Designing a minibinder against a Rhodothermus hydrogenase maturation protease

The target is a hydrogenase maturation protease from Rhodothermus, or possibly one domain of it. Its site is a largely helical surface where hydrophobic side chains lie among charged and polar ones.

Target sequence: MKMVIGLGHPLRGDDAAGLEVAALLQSQKPKGVQVLRATDPFRLLAWWEGAEMVIVCDAVCSGAAVGTLHRLDIETTPLPSTWRSVSSHGIGLADVITLAQQLGRMPRRLILYGIEGACFDPGAPLSPAVAEVLPQAAQAILQELPHA

Starting minibinder, 76 residues: MNLAQRVRREVDRAYRRARRRGASPETLRLLRLLAAFTDFVEAFLYSGHPPDPEAARRERPALERVLRAASRLLRQ

Folding the sequences together gives this model.
Amino acid sequence: MKMVIGLGHPLRGDDAAGLEVAALLQSQKPKGVQVLRATDPFRLLAWWEGAEMVIVCDAVCSGAAVGTLHRLDIETTPLPSTWRSVSSHGIGLADVITLAQQLGRMPRRLILYGIEGACFDPGAPLSPAVAEVLPQAAQAILQELPHA
Amino acid sequence: MNLAQRVRREVDRAYRRARRRGASPETLRLLRLLAAFTDFVEAFLYSGHPPDPEAARRERPALERVLRAASRLLRQ
Repeated sequence: MKMVIGLGHPLRGDDAAGLEVAALLQSQKPKGVQVLRATDPFRLLAWWEGAEMVIVCDAVCSGAAVGTLHRLDIETTPLPSTWRSVSSHGIGLADVITLAQQLGRMPRRLILYGIEGACFDPGAPLSPAVAEVLPQAAQAILQELPHA
Repeated sequence: MNLAQRVRREVDRAYRRARRRGASPETLRLLRLLAAFTDFVEAFLYSGHPPDPEAARRERPALERVLRAASRLLRQ
């Protein structure tokens, strides 16, 4: 009923950030939550139907300093136009949210965590600033998951 | 022709009609997103090996929702 989804591409530099946060969370075996990883954002639409709470972690380019951790609660804040997935040719998270609204498939609560990236080149490693923030992102996400 | 292919044709028809009638760029983009999602569902349902039987069962009604959404967008 509760899920965390790491979104990104494992072979495109900082676009792996969300996937790495999900891996950190999976290693902690959090109770009462399903942790998933995806490269294709349409999988979010398939997985999150009927969910009580969904947290998505993704890399973003918004003009902020590299490694900045963004948090958006979609219930209270619409997705800003500056929230761009790093795919220049594909369907992004904003499109999936719009489509979910059209299809009546939104989860009851959707929280987005964005990690500001610098380099998204194929084969590039994570930037040091991005790598350094991953434990902080995982911890912040765990704190969203109420035990009560 | 499977259900997803029939739905895709209806979405394409709705897109062409909406464009001819001067629909907003937002409406046309939403119809293209519906088409892309239908293609995703087709690949998922008819790849011969769906990863989750419960997801496959949920996605069939999703194709019906796509048709209803396309009809609503065309009527705007």

At the start, helix 2 of the binder lays L34, A36 and F37 against a hydrophobic patch formed by target F42, L45, L99 and L103. Binder F40 rests on target D40, F42 and R43, binder L30 touches target Q102, and binder R29 forms a salt bridge with target D95. On helix 3, binder E59 pairs with target R105, binder R65 pairs with target E49, and binder R72 hydrogen-bonds to the backbone of target Q102.

All structures and outcomes here are a model's predictions, plausible but untested by experiment. Each trial makes three swaps in the current lead, the best design so far.

Trial 1. The starting design receives F40→Y, E59→V and L73→I, and predicted binding is stronger. Binder Y40 keeps the ring's contacts with target D40, F42 and R43. Binder V59 gives up the salt bridge to target R105 and settles against target A46, a suitably nonpolar partner, while position 73 still only grazes target Q102. Binder R58 and R65 gain hydrogen bonds to target R105 and L103, respectively. Helix 3 may therefore sit better, although no single swap can take the credit. All three are carried forward in the current lead.

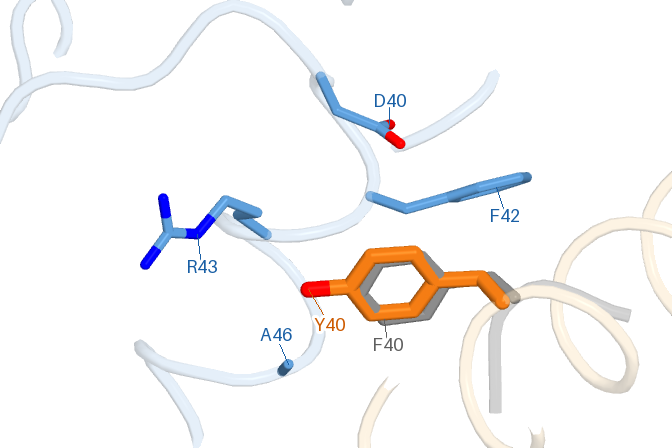
Binder F40→Y beside target D40, F42, R43 and A46, with the old side chain gray, the new one orange and target residues blue. Here and below, any dashes link polar atoms that lie close in one sampled model; the discussion ignores those that don't recur across predictions.

Trial 2. With L30→T, Y40→Q and R58→L, the design comes out far behind in the prediction. The model cannot place it reliably, so only the old contacts offer clues. In the current lead, binder L30 lies against target Q102 and binder Y40 covers target D40 and F42. Smaller polar side chains probably make poor substitutes for that packing.

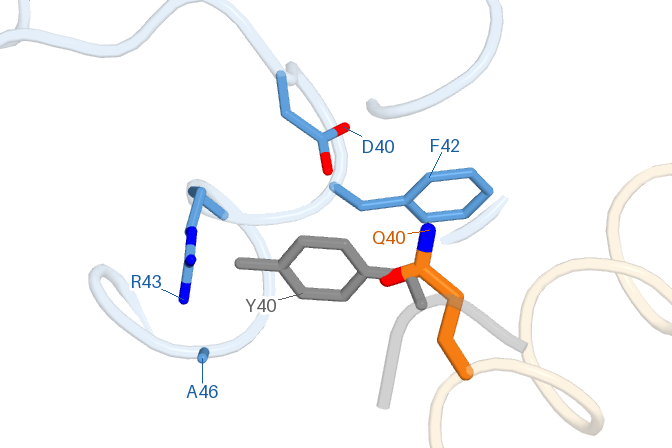
Binder Y40→Q with target D40, F42, R43 and A46.

Trial 3. The swaps L30→Q, L34→A and V66→L are predicted to impair binding greatly. The binder adopts a different pose, with its Q30 brushing target H89 and its L66 against target G90 and I91. Binder A34 has no lasting contact, whereas leucine reaches target L99 and L103. Shortening this side chain may remove a hydrophobic anchor.

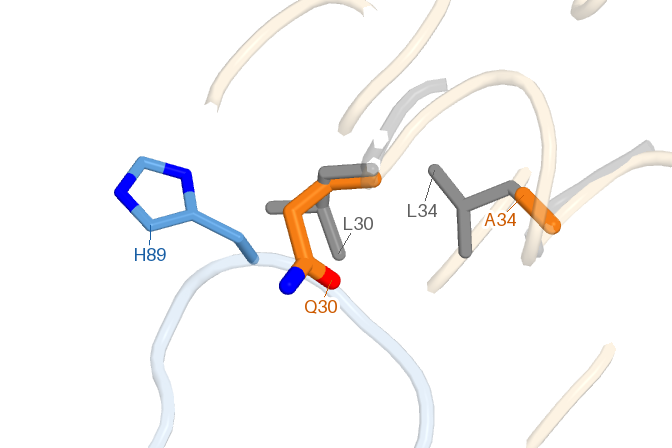
Binder L30→Q and L34→A with target H89, the old binder overlaid on the new pose.

Trial 4. Combining R29→L, A36→P and Y40→F makes predicted binding much weaker. No dependable pose emerges. Leucine cannot reproduce the salt bridge from binder R29 to target D95. Proline, which lacks a backbone amide hydrogen, may also distort helix 2 just where binder A36 meets target F42.

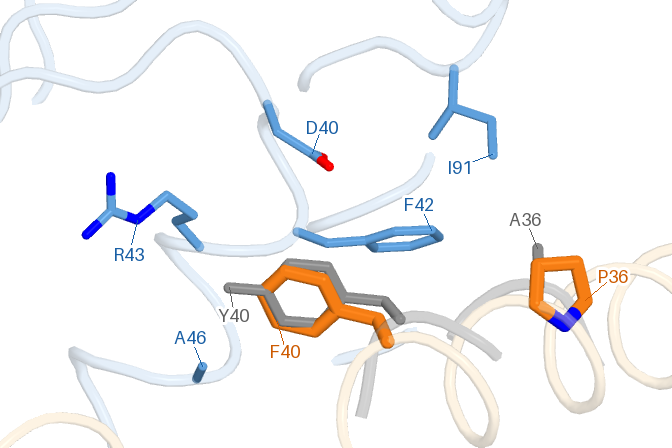
Binder Y40→F and A36→P, overlaid on the earlier pose, with target D40, F42, R43 and I91.

Trial 5. The variant with R29→N, L34→E and V59→L falls far behind in the prediction. It sits differently: binder N29 grazes target R43, binder E34 meets target I91, and binder L59 lies on target D95, T98 and L99. Losing the salt bridge at binder position 29, and placing a charge where leucine faced target L99 and L103, could both disfavor the earlier pose.

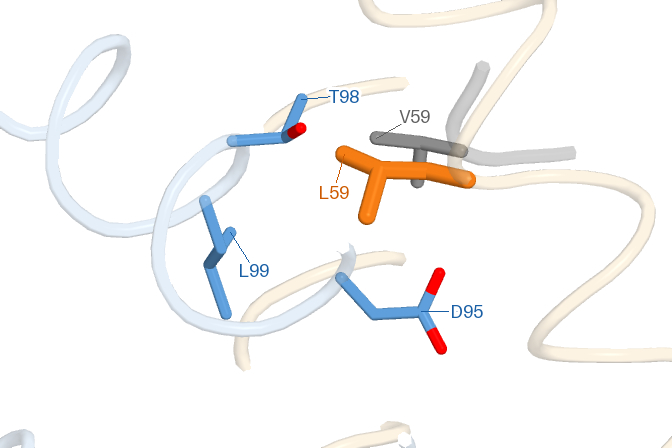
Binder V59→L with target D95, T98 and L99, the old binder overlaid on the new pose.

Trial 6. After R29→L, Y40→F and R57→A, predicted binding is much weaker. Binder F40 keeps the same partners as tyrosine, and position 57 has no persistent target contact in either form. Binder L29, however, loses the link to target D95 and gains nothing in return. That loss is the likeliest cause, although the trial does not isolate it.

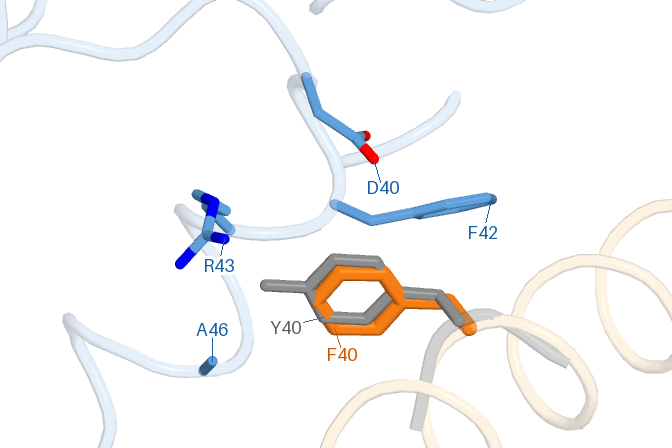
Binder Y40→F beside target D40, F42, R43 and A46.

Trial 7. Together, F37→L, Y40→R and A69→E are predicted to impair binding severely. Binder L37 touches target L45 and L99 but misses F42 and L103, which the larger ring reaches. Binder R40 gains a salt bridge to target D40, while binder E69 brings a charge against target L103. Binder L34 and V59 also lose packing. The new ion pair seems insufficient to repay the poorer hydrophobic fit.

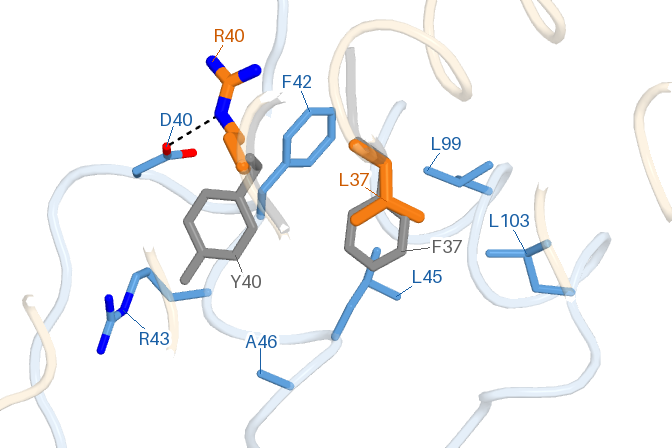
Binder F37→L and Y40→R among target D40, F42, L45, L99 and L103.

Trial 8. The swaps A36→R, F44→Y and L63→F put the design far behind in the prediction. Binder R36 still touches target F42, reaches target I91 and hydrogen-bonds to the backbone of target H89. Neither new ring engages the target steadily. Meanwhile, binder V59 leaves target A46 and binder R58 loses its hydrogen bond to target R105. Added bulk may be disturbing the seating of helix 3.

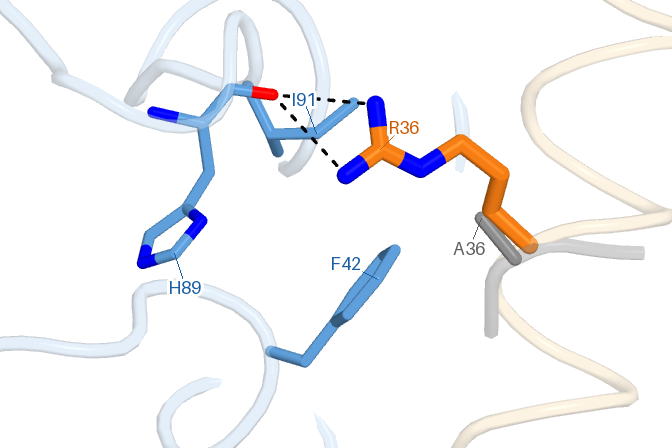
Binder A36→R with target F42, H89 and I91.

Trial 9. With Y40→K, V59→A and I73→V, predicted binding is far weaker. Binder K40 forms a salt bridge with target D40 and touches F42, but no longer rests on target R43. Binder A59 falls short of target A46, and binder V73 stays marginal. As in trial 7, a positive charge appears to be a poor exchange for the ring, perhaps because target R43 is nearby.

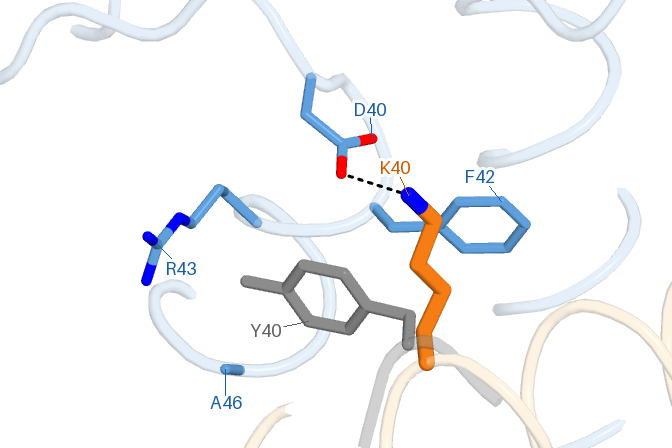
Binder Y40→K beside target D40, F42, R43 and A46.

Trial 10. A design carrying L30→N, A62→S and R72→K comes out behind in the prediction. Binder N30 maintains contact with target Q102, and binder S62 hydrogen-bonds to target R105. Binder K72 preserves the charge but loses arginine's hydrogen bonds to the side chain and backbone of target Q102. That loss, or the reduced nonpolar surface at binder position 30, may explain the decline.

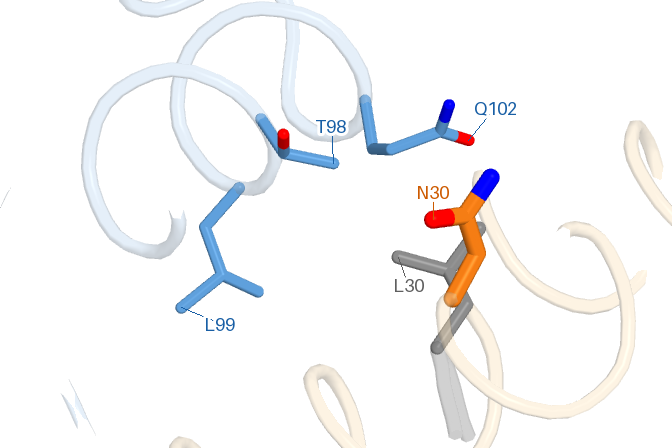
Binder L30→N with target T98, L99 and Q102.

Trial 11. The swaps L33→N, R65→W and R72→T make predicted binding much weaker. The variant's placement is uncertain. In the current lead, binder L33 lies against target I91, D95 and L99, while binder R65 and R72 donate hydrogen bonds to the target backbone from Q102 to G104. These swaps probably undermine both contacting helices at once.

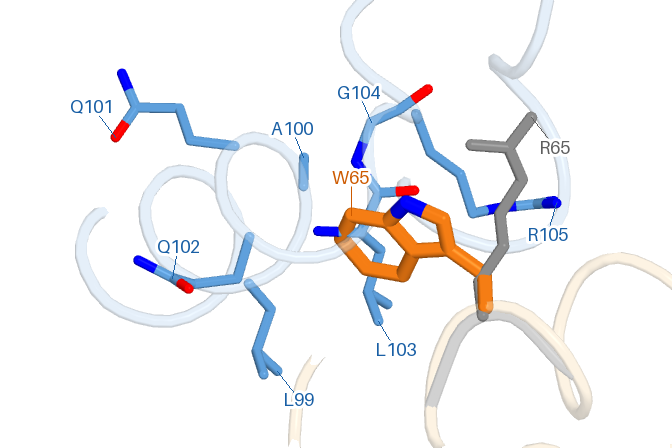
Binder R65→W, overlaid on the earlier pose, with target L99 through R105.

Trial 12. Introducing R29→H, V59→A and R72→P is predicted to impair binding. Binder H29 retains target D95 through a hydrogen bond, but binder A59 loses target A46 and binder P72 loses target Q102. Binder Y40 also slips off target D40 and R43. These scattered losses, possibly with strain from proline in helix 3, could account for the result.

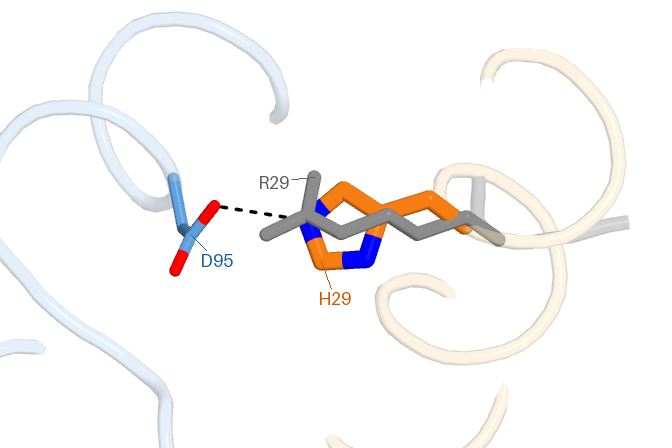
Binder R29→H beside target D95.

Trial 13. With A36→T, F37→E and R72→Y, the design lands far behind in the prediction. The model finds no convincing arrangement for the complex. Binder F37 ordinarily sits among target F42, L45 and L103, where burying a carboxylate should be costly. Threonine may also crowd target F42, and tyrosine may fail to replace the hydrogen bonds to target Q102.

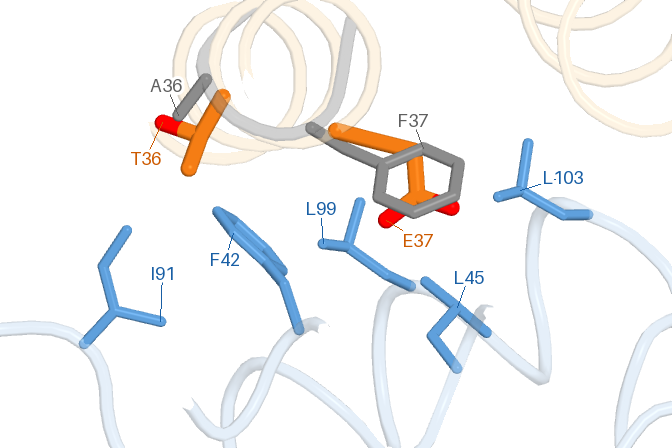
Binder F37→E and A36→T, overlaid on the earlier pose, with target F42, L45, I91, L99 and L103.

Trial 14. With E42→D, P51→E and V59→E, the design comes out far ahead in the prediction. Binder E59 keeps valine's contact with target A46, forms a salt bridge with target R43, and both touches and hydrogen-bonds to target W47. Glutamate suits this spot, offering methylene groups for packing and a carboxylate for the polar partners. Binder F44 now meets target R43 in place of binder Y40, and binder A62 reaches target A46. The starting design also has E59, but paired with target R105, so the residue alone cannot be the whole explanation. Binder D42 and the loop residue E51 make no stable target contact, yet may help indirectly. All three swaps pass into the current lead.

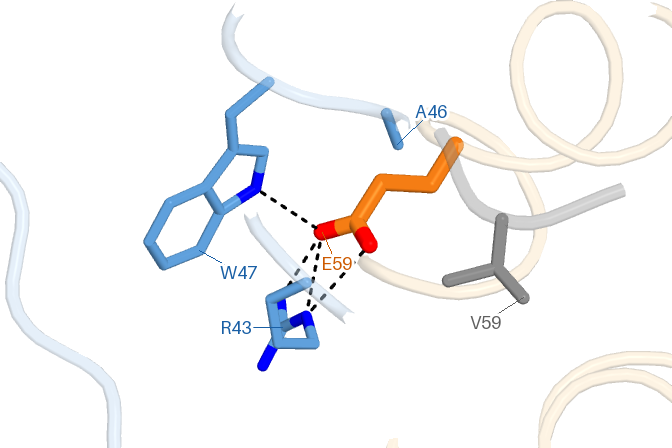
Binder V59→E with target R43, A46 and W47, the old binder overlaid on the new pose.

Trial 15. The swaps R29→H, Y40→F and I73→F leave predicted binding about the same. Binder H29 hydrogen-bonds to target D95, suggesting that a polar partner can stand in for the salt bridge. Binder F40 keeps target D40 and F42 and adds R43, while binder F73 rests on target L103 as isoleucine does. The current lead is retained.

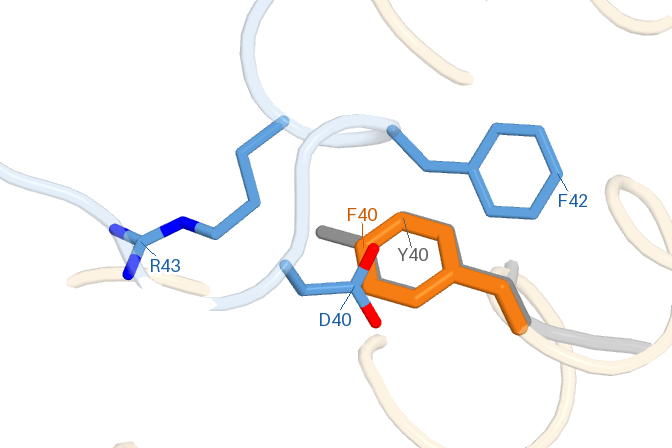
Binder Y40→F with target D40, F42 and R43.

Trial 16. After L30→I, F44→N and A69→S, predicted binding is much weaker. The pose shifts. Binder I30 still touches target Q102, to which binder S69 adds a hydrogen bond. However, binder N44 loses the ring's contact with target R43, and binder E59 loses both target R43 and W47. One reading is that binder F44 helps hold this network together, though the other swaps may contribute to the shift.

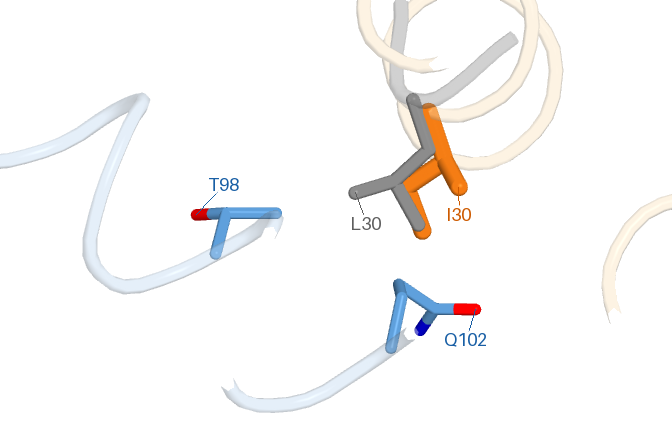
Binder L30→I beside target T98 and Q102.

Trial 17. A variant with Y40→F, L63→F and V66→A comes out roughly level in the prediction. Binder F40 again adds contact with target R43, and binder F63 reaches target F42 as well as A46. Binder A66 loses valine's contact with target L45. The gains and the loss may cancel, or each may matter little. The swaps are not kept.

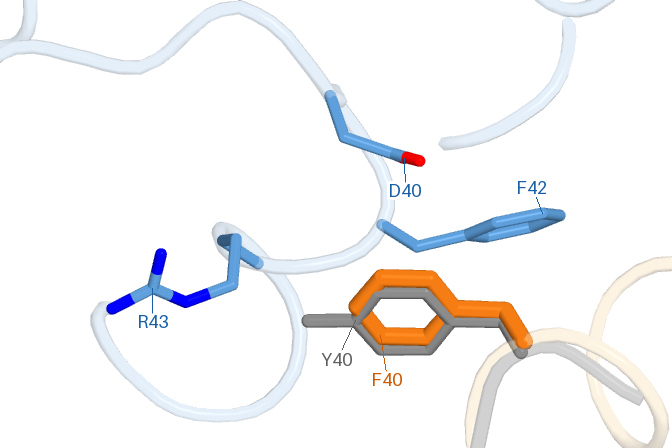
Binder Y40→F beside target D40, F42 and R43.

The best design overall is the one from trial 14, whose predicted binding is far stronger than that of the start. It carries F40→Y, E42→D, P51→E and L73→I, with position 59 returned to glutamate.

Final sequence: MNLAQRVRREVDRAYRRARRRGASPETLRLLRLLAAFTDYVDAFLYSGHPEDPEAARRERPALERVLRAASRILRQ

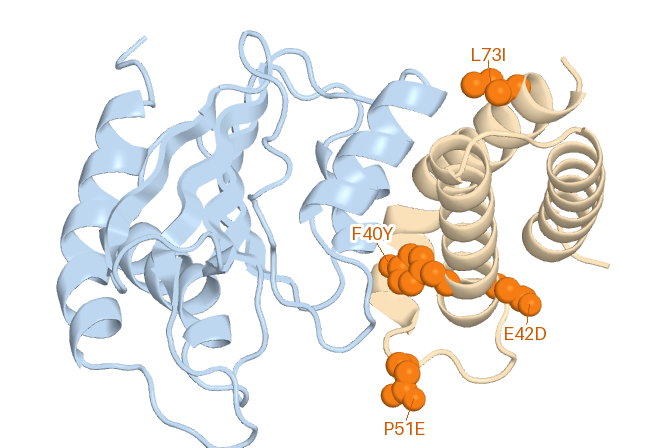
The whole final complex, with the target pale blue, the binder pale orange and side chains that differ from the start as orange spheres.

What the predictions favor for this target, inferred from swaps made in groups, is hydrophobic packing bordered by well-placed polar groups. On binder helix 2, L34 and F37 together cover target F42, L45, L99 and L103, supported by binder L30, L33 and a small A36. Binder position 40 does best with an aromatic ring against target D40 and F42, and tyrosine and phenylalanine appear comparable. Binder position 29 favors a partner for target D95, either arginine or, in one background, histidine.

On helix 3, the predictions favor binder E59 directed toward target R43 and W47, with binder F44 from helix 2 resting on the same arginine. Binder R65 pairs with target E49, and nonpolar side chains at binder positions 62, 63, 66 and 73 extend the packing over target A46, L45 and L103. The changes to avoid are shrinking or charging binder positions 34 and 37, enlarging position 36, replacing the rings at 40 or 44 with nonaromatic polar groups, leaving target D95 without a polar partner, and putting proline into either contacting helix.